# Substitutions in a minibinder against ribosomal protein L29

The starting design was an 87-residue minibinder that laid its second and third helices against the helices of bacterial 50S ribosomal protein L29. All structures and binding effects described here were computed, and none was measured.

Target: MTKYERALLLGLAEEVILHLRTRLAEIENLHPRESALGIATFQQRLRNIEALLDCVKRDGERAV

Starting design: DRDIREARRLLREAFRIARELARGDLRGLNRKIRRIVDLVRRAMELLKRAERKARTRSAQRIIDALLGAAAEILFIVLQVVRDADNN

Backbone model:
């Protein structure tokens, strides 16, 4: 995989993560009763993606 | 809602390609990554538009499910990349 495609993927992942964090904050403010279990699952998924993104960034820097 | 339907179609195709990568079919990896990124980026733009237009909790819940699908596609692809980096 080239540096170009890696950068495209990482940039998209950061944009999606930011939007999901923003959307979760909106749901918690506007619909607080609706979502306690669903939000917890979604928050865990988001944390897992963030951790994986950090790993991929570090691995790419080491490979250079 | 056209934005939601189109976003779902785009994500379904992106999922198909992501599953190819997850099964170990890394032929054309650079092309597959570019395709997935394009599909997901376009779907995200449509979902953001749909978020602004949504009038019902039912529509909002569908949008949120599709946002989750986009996240899952990214998780799969990032895992494939990490595995490739470590092998």
């Amino acid at each position: 995989m080239t540096k170009y495609e890696r950068a495209l993927l990482l940039g998209l992942a950061e944009e999606v993560i930011l939007h999901l964090r923003t959307r979760l904050a909106e749901i918690e403010n506007l619909h607080p009763r609706e979502s306690a279990l669903g939000i917890a699952t979604f928050q865990q998924r988001l944390r897992n993606i963030e951790a994986l993104l950090d790993c991929v960034k570090r691995d790419g820097e080491r490979a250079v | 809602d056209r934005d939601i339907r189109e976003a779902r179609r785009l994500l379904r195709e992106a999922f198909r390609i992501a599953r190819e990568l997850a099964r170990g079919d890394l032929r054309g990896l650079n092309r597959k990554i570019r395709r997935i990124v394009d599909l997901v980026r376009r779907a995200m733009e449509l979902l953001k538009r749909a978020e602004r237009k949504a009038r019902t909790r039912s529509a909002q819940r569908i949008i949120d499910a599709l946002l989750g699908a986009a996240a899952e596609i990214l998780f799969i692809v990032l895992q494939v990349v990490r595995d490739a980096d470590n092998n």

Binder Leu74, Phe75 and Leu78 covered a nonpolar stretch that included target Leu9, Leu12, Val16, Ile49 and Leu52. Around it, salt bridges joined binder Arg34, Arg61, Asp64 and Asp85 to target Glu5, Glu34, Arg23 and Arg6, respectively. This design was the first parent.

## Ile for Val37, Val for Arg61

The predicted effect of isoleucine in place of Val37 and valine in place of Arg61 was weaker binding. Ile37 reached only the same three target leucines, while Val61 gave up the salt bridge to target Glu34, a plausible cost.

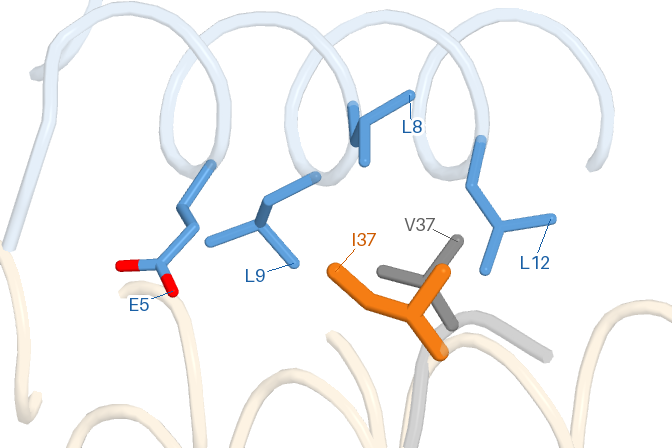
Isoleucine (orange) in place of Val37 (gray), with target Leu8, Leu9 and Leu12 in blue. Here and below, any dashes link polar atoms that lie close in one sampled model; the text counts only contacts that most of the models share.

## Phe for Arg82

With phenylalanine in place of Arg82, binding was expected to persist about unchanged. The ring lay against target Leu52 and Cys55 as arginine had, suggesting that the charge was dispensable. The parent was retained.

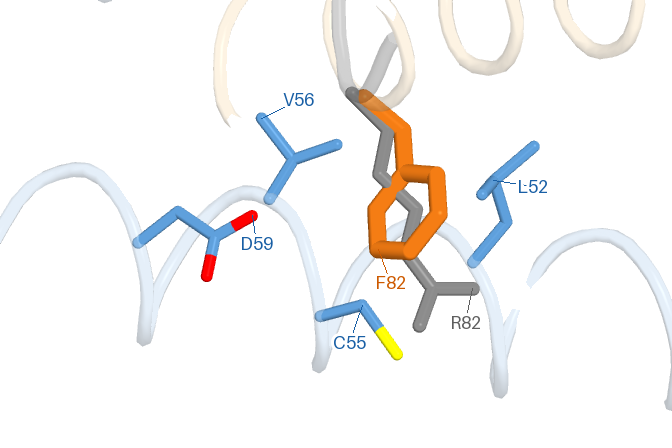
Phenylalanine in place of Arg82, near target Leu52 and Cys55.

## Val for Ile33

With valine in place of Ile33, predicted affinity held steady. Although one carbon smaller, valine still reached target Met1 and Glu5.

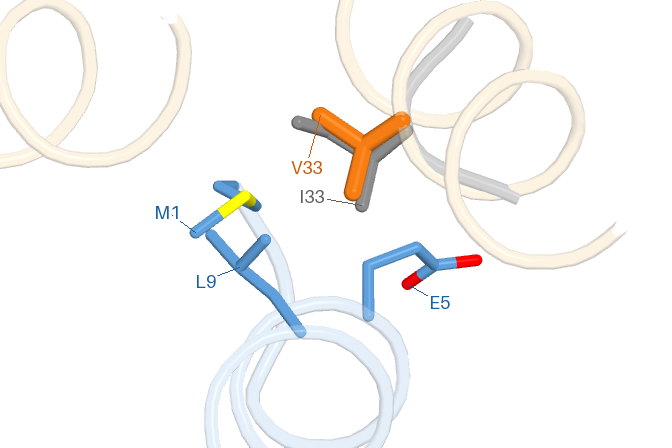
Valine in place of Ile33, near target Met1 and Glu5.

## Glu for Arg34, Ala for Glu51

Glutamate in place of Arg34, with alanine in place of Glu51, weakened modelled affinity. A salt bridge to target Glu5 became a pairing of like charges, and Ala51 lost the hydrogen bond to target His19. Either could have hurt.

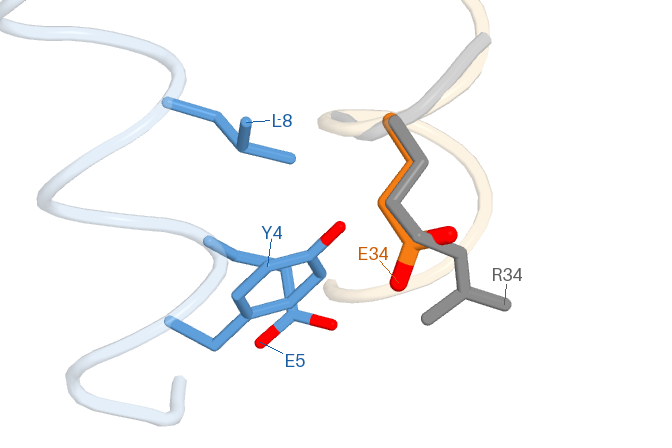
Glutamate in place of Arg34, near target Glu5.

## Gln for Arg34, Asn for Glu51

A binder carrying glutamine in place of Arg34 and asparagine in place of Glu51 was predicted to lose affinity. Gln34 hydrogen-bonded to target Glu5 without pairing charges, and Asn51 lost target His19. Neutral amides apparently could not replace both original partners.

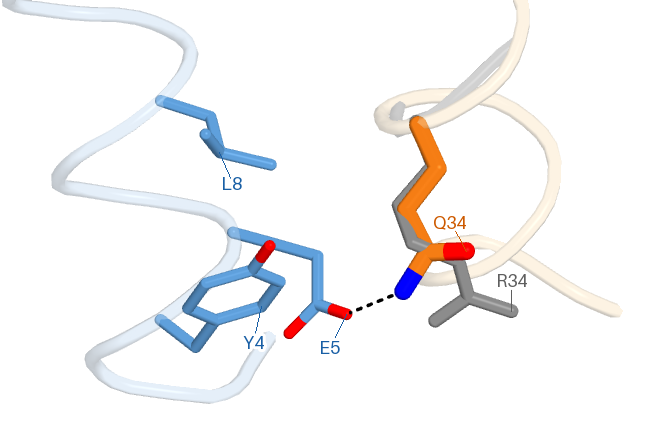
Glutamine in place of Arg34, near target Glu5.

## Pro for Gln60, Asp for Val81

The computed result of proline in place of Gln60 and aspartate in place of Val81 was far weaker binding. Asp81 gained a salt bridge to target Arg6, but the binder shifted and helix 2 lost contacts. Proline may have distorted helix 3, or the new charge may have suited its nonpolar neighbours poorly.

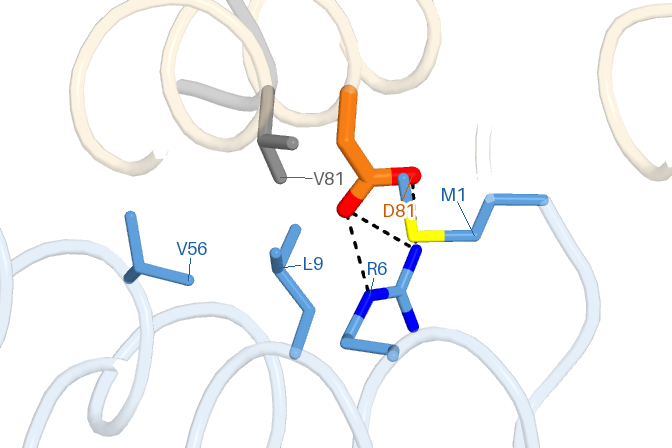
Aspartate in place of Val81, near target Met1 and Arg6.

## Tyr for Leu67

With tyrosine in place of Leu67, binding was expected to weaken. Tyrosine added a hydrogen bond to target His19 but stopped packing against target Arg23, so leucine's shape may have mattered more than an extra polar contact.

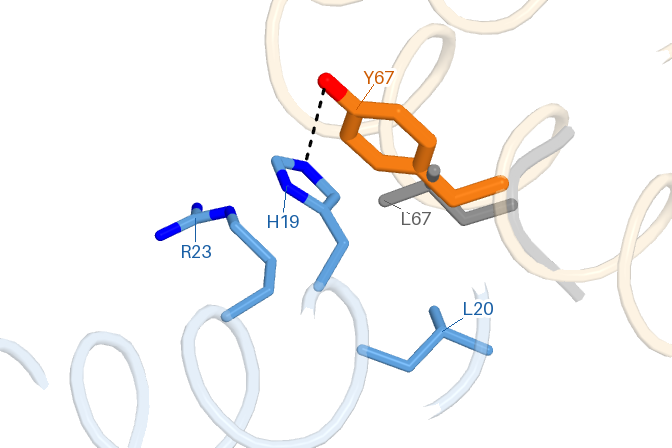
Tyrosine in place of Leu67, near target His19, Leu20 and Arg23.

## Lys for Arg82

With lysine in place of Arg82, computed affinity stayed level. Lysine also rested on target Leu52 and Cys55, consistent with a tolerant position.

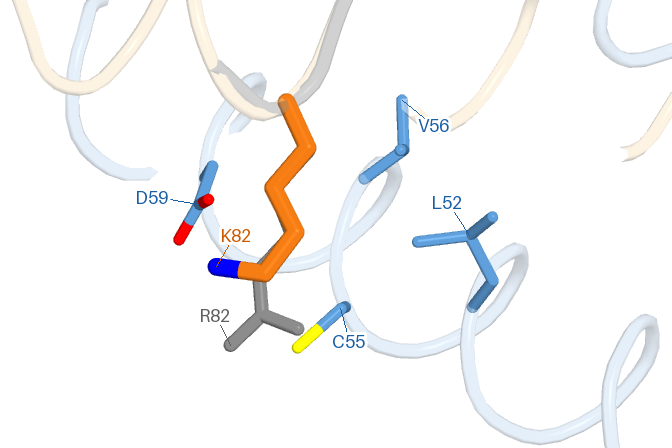
Lysine in place of Arg82, near target Leu52 and Cys55.

## Ser for Asn30

Serine in place of Asn30 left predicted affinity much as it was. It still touched target Glu5 but lost the hydrogen bond to target Thr2's backbone. A new bond from binder Gln60 to target His31 may have compensated.

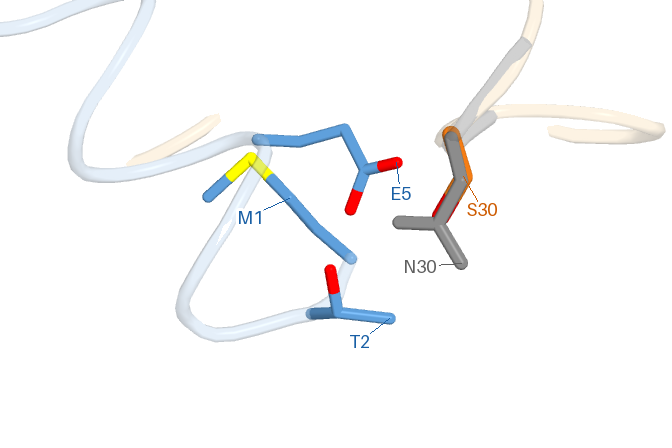
Serine in place of Asn30, near target Thr2 and Glu5.

## Leu for Ala71

A binder carrying leucine in place of Ala71 was predicted to gain affinity. Alanine had only grazed the target, whereas leucine settled against target Leu20, Arg45, Leu46 and Ile49, probably filling a largely nonpolar gap. The backbone of binder Gly68 also gained a hydrogen bond to target Arg45. This mutant replaced the starting design as parent.

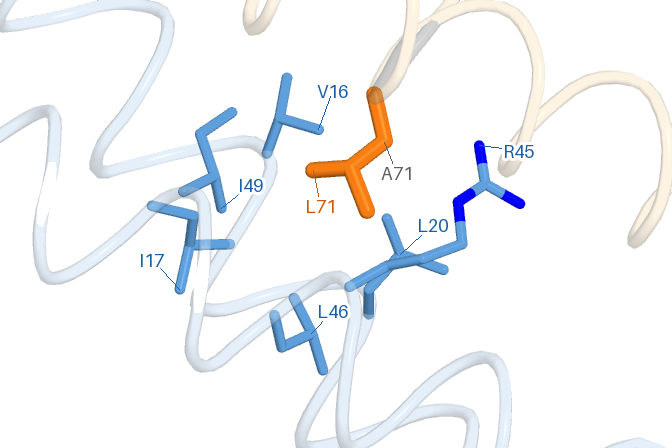
Leucine in place of Ala71, near target Leu20, Arg45, Leu46 and Ile49.

## Ala for Val37, Asp for Glu51

The expected effect of alanine in place of Val37 and aspartate in place of Glu51 was weaker binding. Both seemed too short: Ala37 largely lost the target leucines, and Asp51 lost target His19 while staying near the like charge of target Glu26.

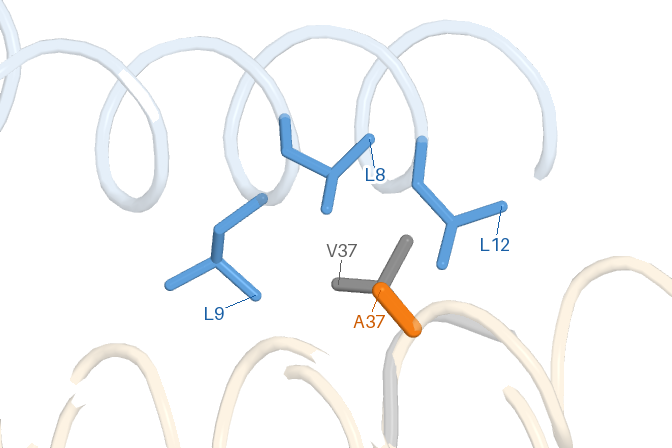
Alanine in place of Val37, near target Leu8, Leu9 and Leu12.

## Arg for Met44, Phe for Arg82

With arginine in place of Met44 and phenylalanine in place of Arg82, binding was expected to strengthen. Methionine had rested on target Val16 and His19; arginine left the valine, hydrogen-bonded to the histidine and formed a salt bridge with target Glu15. Phe82 kept target Leu52 and Cys55. Its earlier neutrality pointed to Arg44 as the likelier contributor, although the parent had since changed. Both substitutions were carried forward.

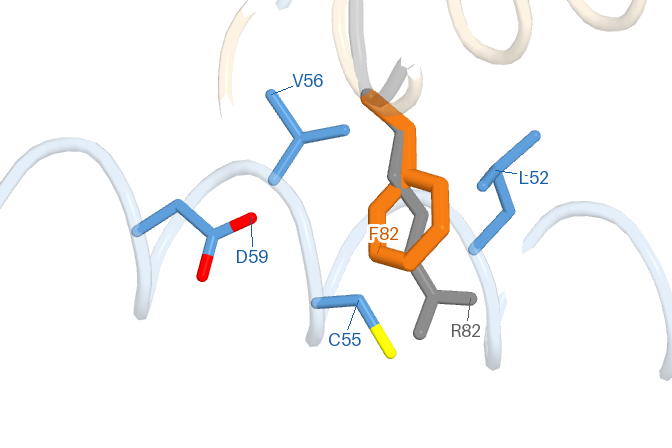
Phenylalanine in place of Arg82, near target Leu52, Cys55 and Asp59.

## Phe for Leu78

With phenylalanine in place of Leu78, predicted affinity fell sharply. The ring kept leucine's partners and added target Leu10 and Ala13, but binder Asp85 lost its bridge to target Arg6, and binder Gly68 its bond to target Arg45. Extra bulk probably strained an already filled site.

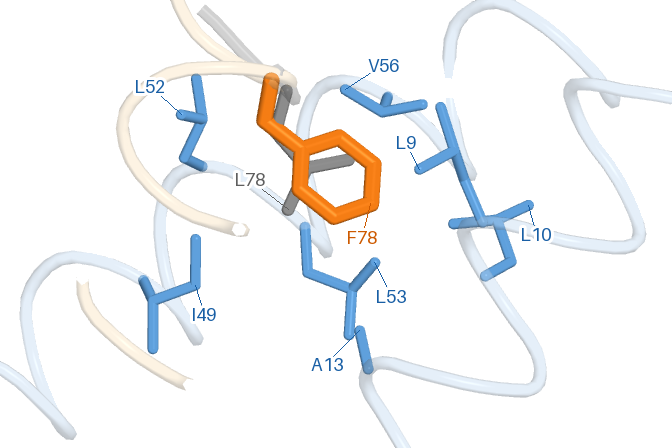
Phenylalanine in place of Leu78, near target Leu9, Leu10, Ala13 and Leu53.

## Trp for Ala70

Tryptophan in place of Ala70 greatly weakened modelled affinity. Where alanine had just brushed target Val16, tryptophan pressed on target Val16, His19 and Leu20, and contacts near the target's N-terminus rearranged. The ring may have acted as a wedge.

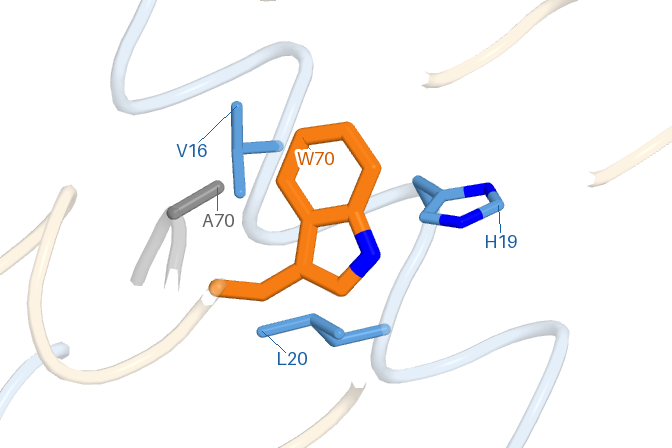
Tryptophan in place of Ala70, near target Val16, His19 and Leu20.

## Tyr for Leu78

A binder carrying tyrosine in place of Leu78 was predicted to lose much of its affinity. It could not be placed reliably on the target, so its contacts were unknown, but crowding would explain both aromatic substitutions here.

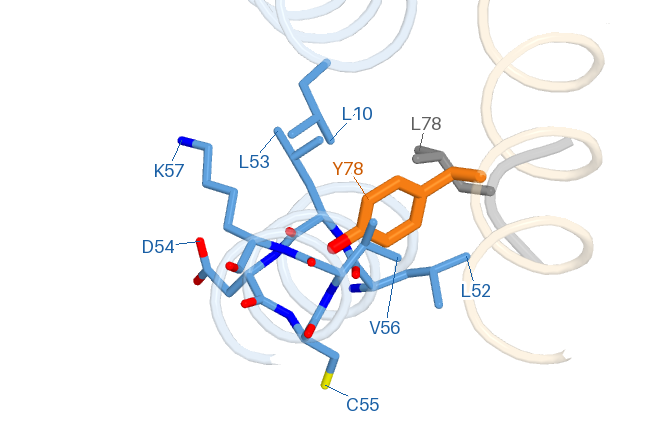
Tyrosine in place of Leu78, overlaid on the parent's pose near target Leu52, Leu53 and Val56.

## Phe for Arg57, Gln for Leu71

The modelled result of phenylalanine in place of Arg57 and glutamine in place of Leu71 was weaker binding. Both salt bridges to target Glu34 disappeared, and polar Gln71 kept only target Ile49 among leucine's partners. The two costs could not be separated.

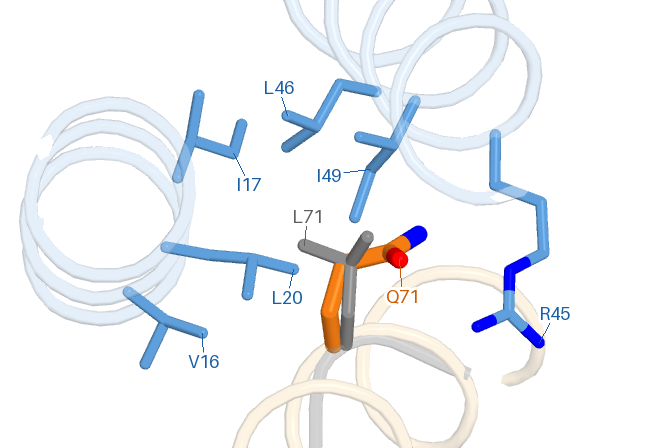
Glutamine in place of Leu71, near target Val16, Leu46 and Ile49.

## Gln for Arg41, Leu for Asn86

With glutamine in place of Arg41 and leucine in place of Asn86, binding was expected to weaken. Gln41 met target Leu12 more closely, but Leu86 could not hydrogen-bond to target Asp59, and binder Asp85 lost its bridge to target Arg6. The polar losses plausibly dominated.

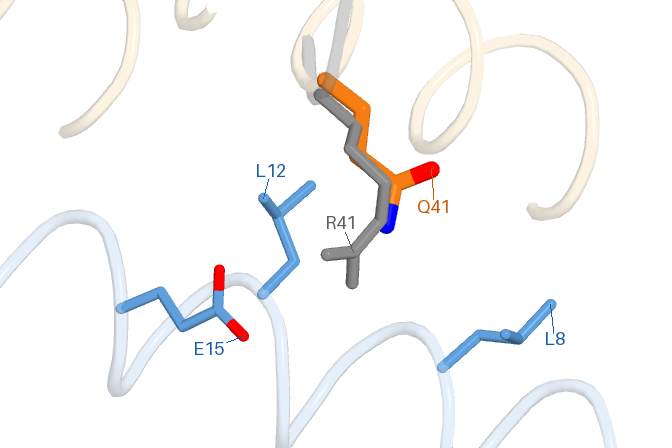
Glutamine in place of Arg41, near target Leu8, Leu12 and Glu15.

## Asp for Gly68, Trp for Val81

With aspartate in place of Gly68 and tryptophan in place of Val81, computed affinity dropped steeply. The original residues had met target Arg45 and Met1, respectively. No dependable bound arrangement emerged, so crowding by the larger replacements remained a guess.

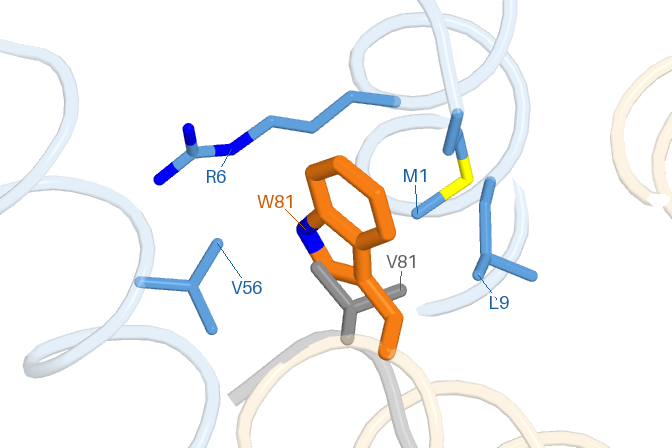
Tryptophan in place of Val81, with target Met1, Arg6 and Leu9.

## Leu for Arg44, Gln for Phe75

Leucine in place of Arg44, with glutamine in place of Phe75, lowered predicted affinity. Leu44 lost the salt bridge to target Glu15 and the hydrogen bond to target His19, while Gln75 let go of target Asn48 and Leu52. Both losses may have contributed.

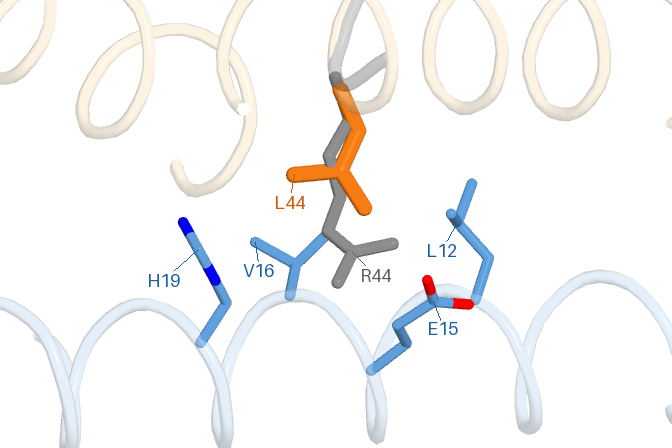
Leucine in place of Arg44, near target Glu15 and His19.

## The final design

The best design carried Arg44, Leu71 and Phe82. It was predicted to bind far better than the starting design, with a confidently modelled interface.

Final sequence: DRDIREARRLLREAFRIARELARGDLRGLNRKIRRIVDLVRRARELLKRAERKARTRSAQRIIDALLGAALEILFIVLQVVFDADNN

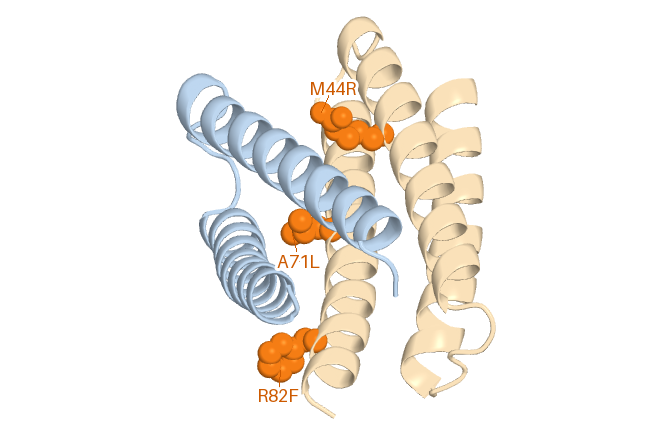
The final complex, with the target pale blue, the binder pale orange and the substituted side chains as orange spheres.

The predictions favored a closely fitted nonpolar core on helix 3: leucine at binder positions 67, 71 and 78, alongside Leu74 and Phe75. Around it, they favored charged or polar side chains long enough to reach their partners: Arg34 for target Glu5, Arg44 for target Glu15 and His19, Glu51 for target His19, Arg57 and Arg61 for target Glu34, and Asn86 for target Asp59. That polar evidence came from paired substitutions and was less certain. Binder positions 30, 33 and 82 tolerated the replacements tried.

The predictions disfavored aromatic bulk at positions 67, 70 and 78, and mutants that stripped away the surrounding salt bridges. Proline at 60 with aspartate at 81, and aspartate at 68 with tryptophan at 81, were also combinations to avoid.